# Substitutions in an antibody Fv directed at aminoacrylate peracid reductase

The target was a bacterial aminoacrylate peracid reductase.

Target sequence: MERLNKSHRMSQIVMHGDTIYLAGQVCKDDTQDMKGQTQSVLDKIDAHLESVGSNKSKLLMVQIFVSDMSLVGQMNEVWDAWVDQNDPPARACVQAPFARPELLVEMVATAAI

Starting Fv, numbered sequentially along each chain: VH: EVQLVQSGAEVKKPGSSVKVSCKASGGYRFALDISWVRQAPGQGLEWMGVIDPKKGKTNYAQKFQGRVTITADESTSTAYMELSSLRSEDTAVYYCARIWLVFMQLYSWGQGTLVTVSS VL: NFMLTQPHSVSESPGKTVTISCTRSSGSIRKNYVQWYQQRPGSAPTTVIYEDKSVHSGVPDRFSGSIDSSSNSASLTISGLKTEDEADYYCQSGDEKENILVFGGGTKLTVL

Computed backbone of the complex, before any changes:
Amino acid sequence: MERLNKSHRMSQIVMHGDTIYLAGQVCKDDTQDMKGQTQSVLDKIDAHLESVGSNKSKLLMVQIFVSDMSLVGQMNEVWDAWVDQNDPPARACVQAPFARPELLVEMVATAAI
Amino acid sequence: EVQLVQSGAEVKKPGSSVKVSCKASGGYRFALDISWVRQAPGQGLEWMGVIDPKKGKTNYAQKFQGRVTITADESTSTAYMELSSLRSEDTAVYYCARIWLVFMQLYSWGQGTLVTVSS
Amino acid sequence: NFMLTQPHSVSESPGKTVTISCTRSSGSIRKNYVQWYQQRPGSAPTTVIYEDKSVHSGVPDRFSGSIDSSSNSASLTISGLKTEDEADYYCQSGDEKENILVFGGGTKLTVL
């Protein structure tokens, strides 16, 4: 088992066997709207997977949390443009409050190597 | 954890070149996005450049453009930095570090390689 | 491109709090992550803060990072200063679109 980019509270990446677990990803710039925040989250998922030799075509599950269900259409527009149309992951999308009110979306991803 | 192990210290004459290696080892296989940073004695950290081997792209700090070449060999998990036309002010410790290019974030550092340029 | 400006040195007594600033000359500090590195003499830099505010593993939680968009700056704050905190501290940011990485000039922290 390997843990990457650790803090006292968590790891950004955990690898066990052939499975990669990413910490929950939020945007870099929380002043952006839902489309901007979603793109930032997806870019971070790409970067983390690439850093360990994986990619989005090897995603297994993505749990999506949104602060406001009325914004899901905007999130889906960015997601649909990004996702691997041939190898999409399992997905769930639910509403949840965030500790920082500026956040609109968070994603928890697992992937294969 | 992935570890970055750099080649040993070198003593070079002015006008020559140096090539420092940076081998990634341990853990799972992964991309070799590597940035190079140097530090002259008593001075601050100075970014030299970065390589994205997947896209075949490099980017160099303007100060080093034309003198630095950064490469990667994915088959050996090794990155290289070559600095040419060496001068005494190039005496420094040279570090490699892994980078998330999307966010320009360094997250793992090699131990450093001292390059001394003296006549 | 841009510069990151840090004070050359700061000092404070054990047990007190110090803040080291890092001001970005152009482009928004909020749009690119800021990292903070600690370096002791003869050693490689080590990460203390990444992604603006996240405290790296093994770093005491008395270290914290913050972003101030109005002054276009980041700050490293160390509370409960200890003599072992005496080191050089560097901020680092970049321009993700241009693949440019920039370090601040460094701040020598002295604990008196």
């Amino acid at each position: 088992m390997e843990r990457l980019n650790k803090s006292h509270r968590m790891s950004q990446i955990v690898m066990h066997g052939d499975t990669i677990y990413l910490a929950g990803q939020v945007c870099k710039d929380d002043t952006q709207d839902m489309k901007g925040q979603t793109q930032s989250v997806l870019d971070k998922i790409d970067a983390h997977l690439e850093s360990v030799g994986s990619n989005k075509s090897k995603l297994l599950m993505v749990q999506i949390f949104v602060s406001d269900m009325s914004l899901v259409g905007q999130m889906n527009e960015v997601w649909d443009a990004w996702v691997d149309q041939n190898d999409p992951p399992a997905r769930a999308c639910v509403q949840a409050p965030f500790a920082r009110p500026e956040l609109l979306v968070e994603m928890v991803a697992t992937a294969a190597i | 954890e992935v570890q970055l192990v750099q080649s040993g210290a070198e003593v070079k004459k002015p006008g020559s070149s140096v090539k420092v290696s940076c081998k990634a080892s341990g853990g799972y296989r992964f991309a070799l996005d590597i940035s190079w940073v140097r530090q002259a004695p008593g001075q601050g950290l100075e970014w030299m450049g970065v390589i994205d081997p997947k896209k075949g792209k490099t980017n160099y700090a303007q100060k080093f453009q034309g003198r630095v070449t950064i490469t990667a060999d994915e088959s050996t998990s090794t990155a290289y930095m070559e600095l040419s036309s060496l001068r005494s002010e190039d005496t420094a410790v040279y570090y490699c570090a892994r980078i998330w290019l999307v966010f320009m974030q360094l997250y793992s550092w090699g131990q450093g390689t001292l390059v001394t340029v003296s006549s | 491109n841009f510069m990151l400006t840090q004070p050359h040195s700061v000092s404070e007594s054990p047990g007190k709090t110090v803040t080291i600033s890092c001001t970005r000359s152009s482009g928004s500090i909020r749009k690119n992550y800021v990292q903070w590195y600690q370096q002791r003499p003869g050693s490689a830099p080590t990460t203390v803060i990444y992604e603006d505010k996240s405290v790296h593993s093994g770093v005491p939680d008395r270290f914290s990072g913050s972003i101030d968009s109005s002054s276009n700056s980041a700050s490293l704050t160390i509370s409960g200063l200890k003599t072992e905190d005496e080191a050089d501290y560097y901020c680092q940011s970049g321009d993700e679109k241009e693949n440019i990485l920039v370090f601040g000039g460094g701040t020598k922290l002295t604990v008196l």

All structures, gains, losses and neutral effects described here were computed rather than measured.

## Step 1: VL Y33R

Arginine replaced VL Tyr33 in CDR-L1, whose contacts were unknown because the starting Fv could not be placed reliably on the target. When Y33R was modeled, the complex was destabilized. The placement remained uncertain, leaving no structural explanation, and the starting design stayed as the baseline.

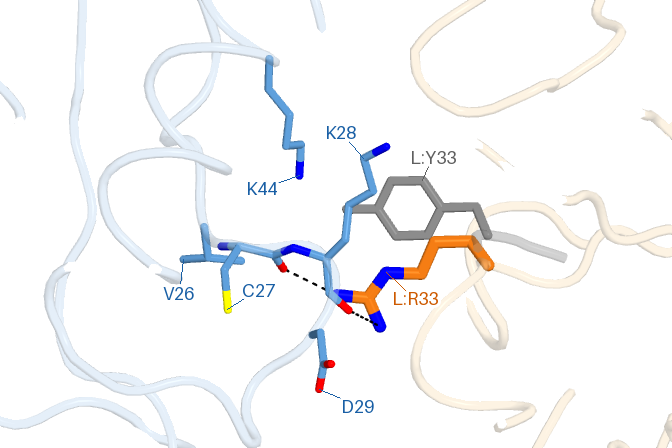
VL Y33R, with the old side chain in gray, the new one in orange, and target Val26, Cys27, Lys28, Asp29 and Lys44 in blue. Only one of the repeated predictions is pictured each time, with dashes for its possible hydrogen bonds; some don't hold up in repeat predictions, and the text doesn't count them.

## Step 2: VH W100F

VH Trp100 in CDR-H3, likewise without assignable contacts, became phenylalanine. Predicted affinity improved, and W100F entered the baseline. A defined pose emerged, with the ring against target Asn5 and Ser51. A smaller, wholly nonpolar ring probably fitted between this loop and helix better than the indole.

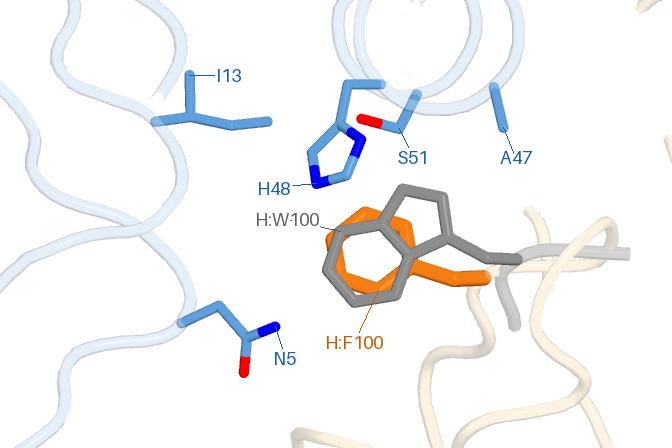
VH W100F with target Asn5, Ile13, Ala47, His48 and Ser51.

## Step 3: VH K57T

Threonine replaced VH Lys57, a CDR-H2 residue with no persistent target contact. In silico, K57T raised affinity, and it was retained. Threonine also lacked a partner, but the VH Arg29 backbone gained a hydrogen bond to target Glu2, and VH Lys54 engaged target Ser51, while VH Phe103 left target Lys44. The benefit was presumably indirect, perhaps a resettling of the loops.

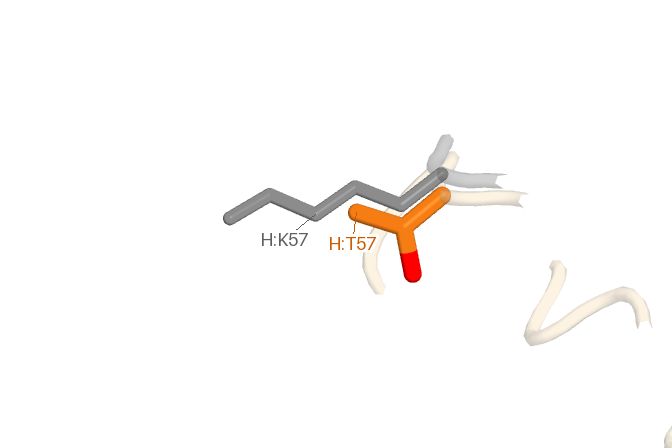
VH K57T, with the old binder overlaid on the new pose and no target residue near enough to draw.

## Step 4: VH D52H + VH V102P + VL K31G + VL K53R

Of the residues replaced, VH Val102 in CDR-H3 had rested on target Ala47 and His48, and VL Lys31 had grazed target Lys28. VH Asp52 and VL Lys53 had no regular partners. When the set was modeled, the complex was stabilized, and all four substitutions were carried forward.

VH His52 hydrogen-bonded to the target Glu50 backbone and lay against Ser51, which VH Lys54 no longer engaged. VH Pro102 kept the valine's contacts, adding target Ser51 and a backbone hydrogen bond to Lys28. VL Gly31 still grazed target Lys28, VL Arg53 approached the like-charged target Arg100, and VL Arg30 gained a salt bridge to target Asp30. Proline may have stiffened the loop, and removing an acid near target Glu50 may have eased repulsion, but no contribution was isolated.

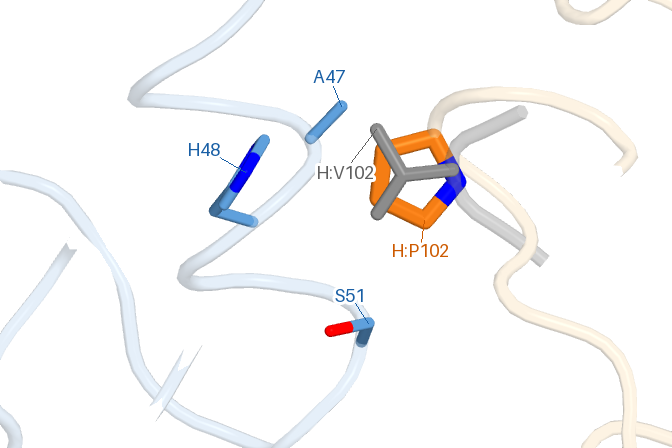
VH V102P with target Ala47, His48 and Ser51.

## Step 5: VH Y107D

VH Tyr107 in CDR-H3, which lay against target Asn5, became aspartate. Predicted affinity worsened sharply, and the substitution was discarded. Aspartate made no lasting contact, and VH His52 lost its hold on the target helix, although VL gained contacts with target Asn5 and His8. A short carboxylate probably could not replace the ring's broad packing surface.

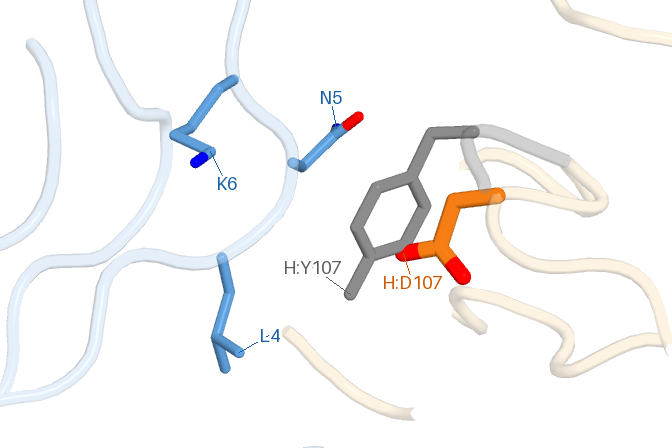
VH Y107D with target Leu4, Asn5 and Lys6.

## Step 6: VH A31V

Valine replaced VH Ala31 in CDR-H1, which touched target Leu4 and hydrogen-bonded through its backbone to target Glu2. In silico, affinity hardly changed, so alanine stayed. Valine kept both interactions and added packing against target Glu2 and Val52, while the bond from VH Pro102 to target Lys28 disappeared. The extra nonpolar surface apparently brought no net benefit.

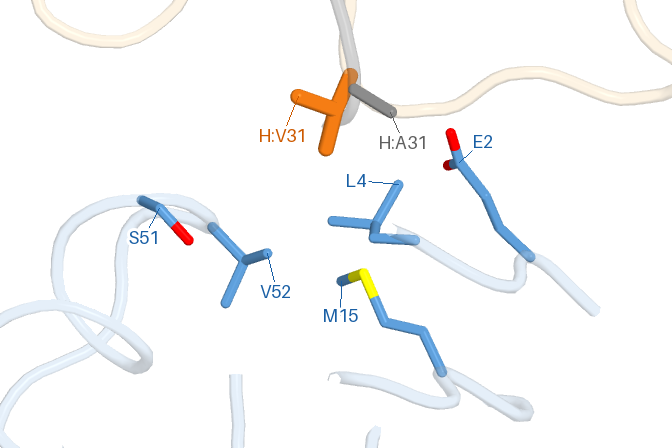
VH A31V with target Glu2, Leu4, Met15, Ser51 and Val52.

## Step 7: VH A31G + D33V + H52N + Q105E

In the baseline, VH Ala31 contacted target Glu2 and Leu4, VH Asp33 brushed target Ser51, VH His52 held target Glu50 and Ser51, and VH Gln105 hydrogen-bonded to target Asn5. When the substitutions were modeled, the complex was greatly destabilized, and none was kept. The pose shifted, and of the new residues only VH Glu105 reached the target, skimming Asn5. Losing several attachments together probably explained the decline, though the blame could not be apportioned.

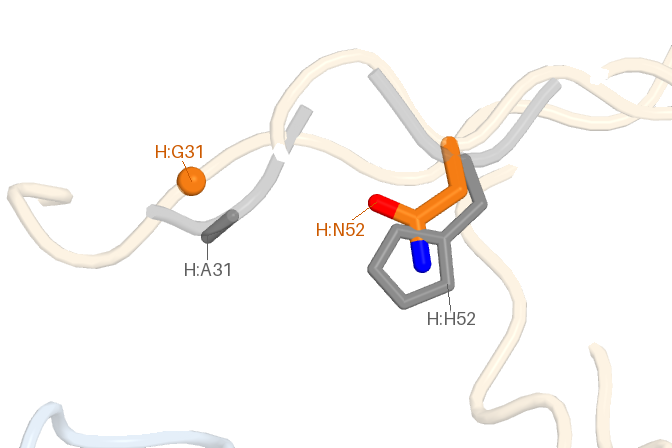
VH A31G + H52N, with the old binder overlaid on the new pose and no target residue near enough to draw.

## Step 8: VL N32S

VL Asn32 in CDR-L1, which had no consistent partner, became serine. Predicted affinity was roughly maintained, and the baseline stood. Serine found no partner either. VH Ala31 left target Leu4, and VH His52 and Pro102 lost their hydrogen bonds, suggesting that these particular interactions mattered little.

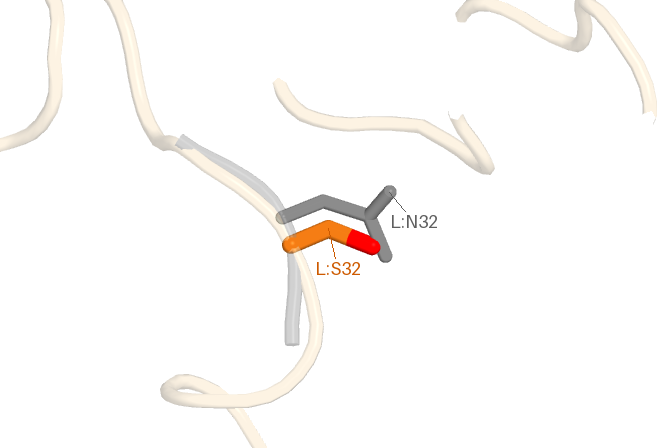
VL N32S, with no target residue close enough to show.

## Step 9: VL R53W

Tryptophan replaced VL Arg53 in CDR-L2, which sat near target Arg100. In silico, affinity was essentially unaltered, and arginine remained. Tryptophan made only glancing contact with target Arg100, while VH Phe103 gained packing against target Lys28. The charge repulsion may have been weak, as it often is between solvent-exposed groups.

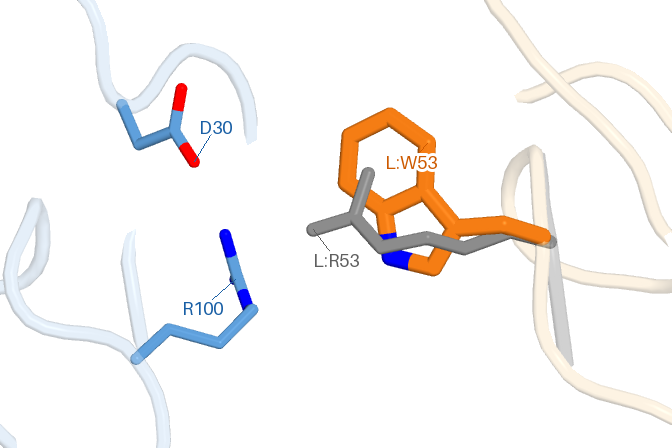
VL R53W with target Asp30 and Arg100.

## Step 10: VH F30V + VH R98N + VH Y107F + VL G31A

VH Phe30 had covered target Met15 and Ile113, and VH Tyr107 had rested on target Asn5. VH Arg98 had lightly touched target Glu2, Arg3 and Leu4, as VL Gly31 had target Lys28. When the combination was modeled, the complex was destabilized, and the set was dropped.

In a shifted pose, VH Val30 met target Ser51 and VH Asn98 had no stable contact, whereas VH Phe107 and VL Ala31 kept their predecessors' partners. Lost hydrophobic packing at VH position 30 was a plausible cause, but it was not tested alone.

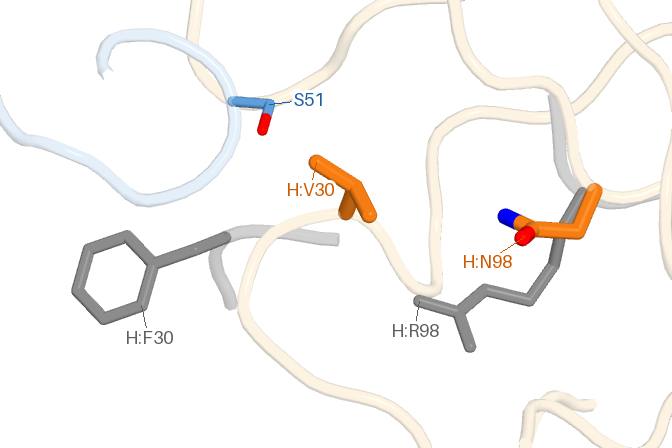
VH F30V + R98N with target Ser51, the old binder overlaid on the new pose.

## Step 11: VL V55R

VL Val55 in CDR-L2, in marginal contact with target His8, became arginine. Predicted affinity held about level, and valine was retained. Arginine touched the histidine just as lightly, and VH Ala31 left target Leu4. Tolerance of such different side chains suggested a peripheral position.

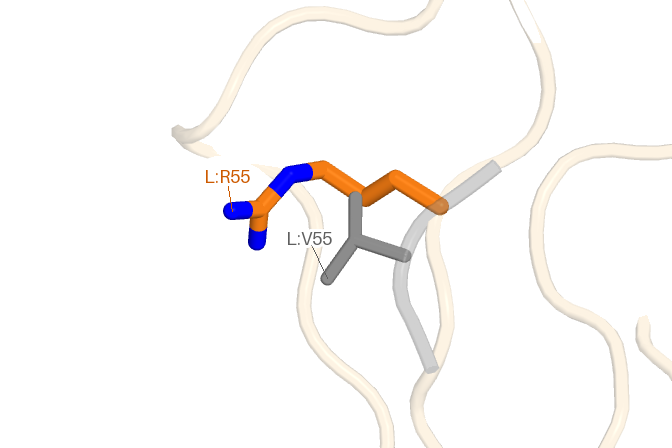
VL V55R, with no target residue within drawing distance.

## Step 12: VL R30N

Asparagine replaced VL Arg30 in CDR-L1, which formed a salt bridge with target Asp30 and lay along Asp29 and Thr31. In silico, R30N lowered affinity, and it was rejected. Asparagine reached only target Asp29, and the pose moved. This acidic loop probably favored the length and positive charge of arginine.

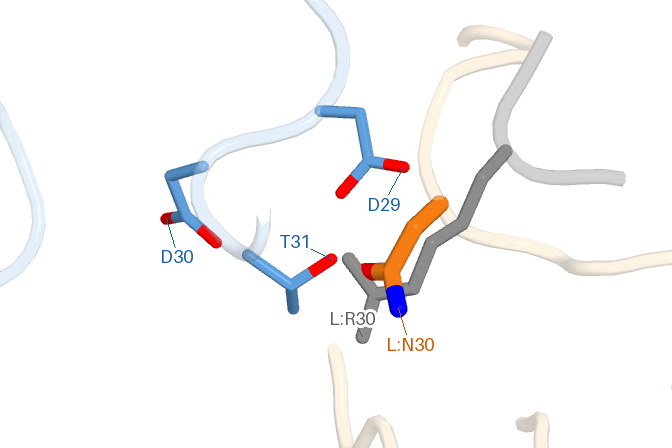
VL R30N with target Asp29, Asp30 and Thr31.

## Step 13: VH F100E + VL V55T + VL H56W + VL S57Y

VH Phe100 by now nestled among target Leu4, Asn5, Gln12, Ile13 and His48. VL Ser57 rested on target His8, VL Val55 grazed it, and VL His56 had no regular partner. When these substitutions were modeled, the complex was destabilized, leaving the baseline unchanged.

The pose shifted, and VH Glu100 hydrogen-bonded to target Asn5 and His48 and packed along the helix, but left Leu4, Gln12 and Ile13. VL Trp56 met target Asn5, VL Tyr57 engaged target Lys6 and Ser7, and VL Thr55 skimmed the same loop. The new contacts may not have repaid the lost nonpolar packing, although individual effects could not be separated.

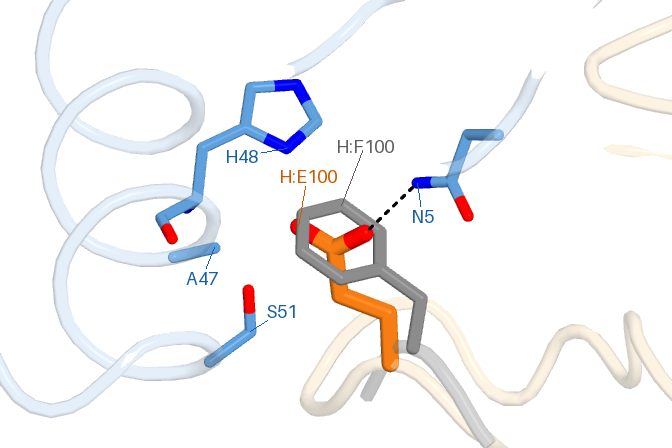
VH F100E with target Asn5, Ala47, His48 and Ser51, the old binder overlaid on the new pose.

## Step 14: VH F100Y

This substitution added only a hydroxyl to VH Phe100, whose neighbors included target Leu4 and Ile13. Predicted affinity worsened greatly, and phenylalanine stayed. Tyrosine hydrogen-bonded to target His48 but lost both aliphatic neighbors, while VH Gln105 and Tyr107 lost their interactions with target Asn5. The site apparently could not accept a larger, more polar ring without rearranging, consistent with the earlier preference for phenylalanine over tryptophan.

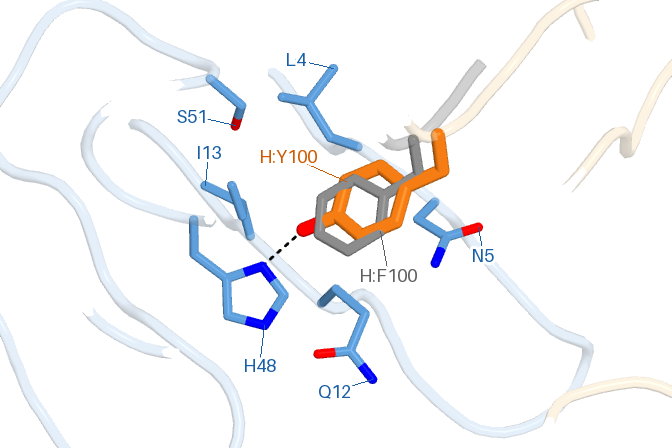
VH F100Y with target Leu4, Asn5, Gln12, Ile13, His48 and Ser51.

## Step 15: VH Q105S

Serine replaced VH Gln105 in CDR-H3, a hydrogen-bonding partner of target Asn5. In silico, affinity fell steeply, and Q105S was discarded. Serine scarcely reached the asparagine, and VH His52 lost target Glu50 and Ser51. The side chain was probably too short to preserve the bond, and new VL contacts with target Asn5 and His8 did not compensate.

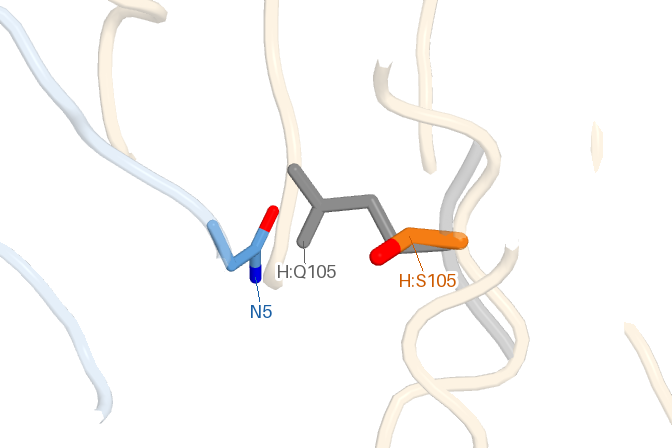
VH Q105S with target Asn5.

## Step 16: VL Y50L

The framework residue VL Tyr50, which both packed against and hydrogen-bonded to target Ser7, became leucine. When Y50L was modeled, the complex was destabilized, so tyrosine was kept. Leucine merely brushed target Asn5, and several VH contacts rearranged. It presumably lacked both the reach and the hydroxyl needed to engage target Ser7.

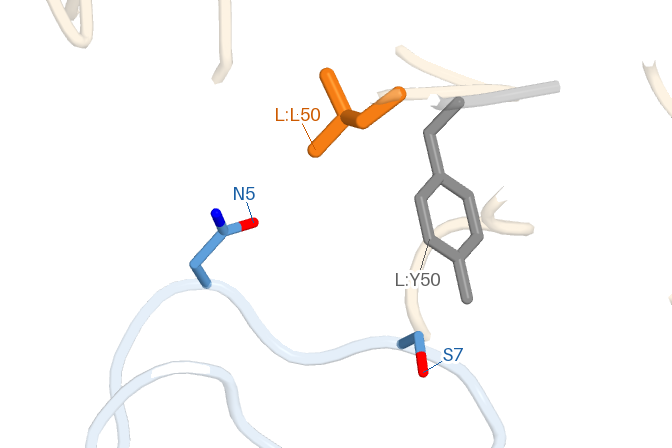
VL Y50L with target Asn5 and Ser7.

## The resulting design and the target's preferences

The best design was the baseline from step 4, carrying VH D52H + K57T + W100F + V102P and VL K31G + K53R. It was predicted to bind far better than the starting Fv, with moderate confidence in the interface.

Final Fv: VH: EVQLVQSGAEVKKPGSSVKVSCKASGGYRFALDISWVRQAPGQGLEWMGVIHPKKGTTNYAQKFQGRVTITADESTSTAYMELSSLRSEDTAVYYCARIFLPFMQLYSWGQGTLVTVSS VL: NFMLTQPHSVSESPGKTVTISCTRSSGSIRGNYVQWYQQRPGSAPTTVIYEDRSVHSGVPDRFSGSIDSSSNSASLTISGLKTEDEADYYCQSGDEKENILVFGGGTKLTVL

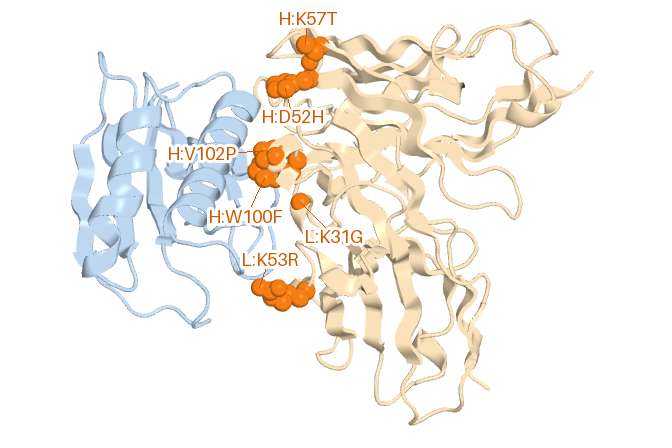
The final complex, with the target in pale blue, the binder in pale orange and the side chains that differ from the start as orange spheres.

The predictions favored an interface centered on CDR-H3. This called for phenylalanine at VH 100 against target Leu4, Ile13 and His48, with a hydrogen-bonding glutamine at VH 105 and an aromatic ring at VH 107, both on target Asn5. Support came from a long cationic side chain at VL 30 facing target Asp30 and from tyrosine at VL 50 on target Ser7. VH Phe30 on target Met15 and Ile113, and VH His52 and Pro102 on the target helix, also appeared suitable, but were varied only in combinations. Threonine was preferred to lysine at VH 57 despite lacking a steady contact.

The substitutions tried singly at VH 31 and VL 32, 53 and 55 made little difference. The models disfavored shortening the side chains that reached target Asn5, Ser7 or Asp30, and placing a larger or more polar residue at VH 100, even one that formed new hydrogen bonds.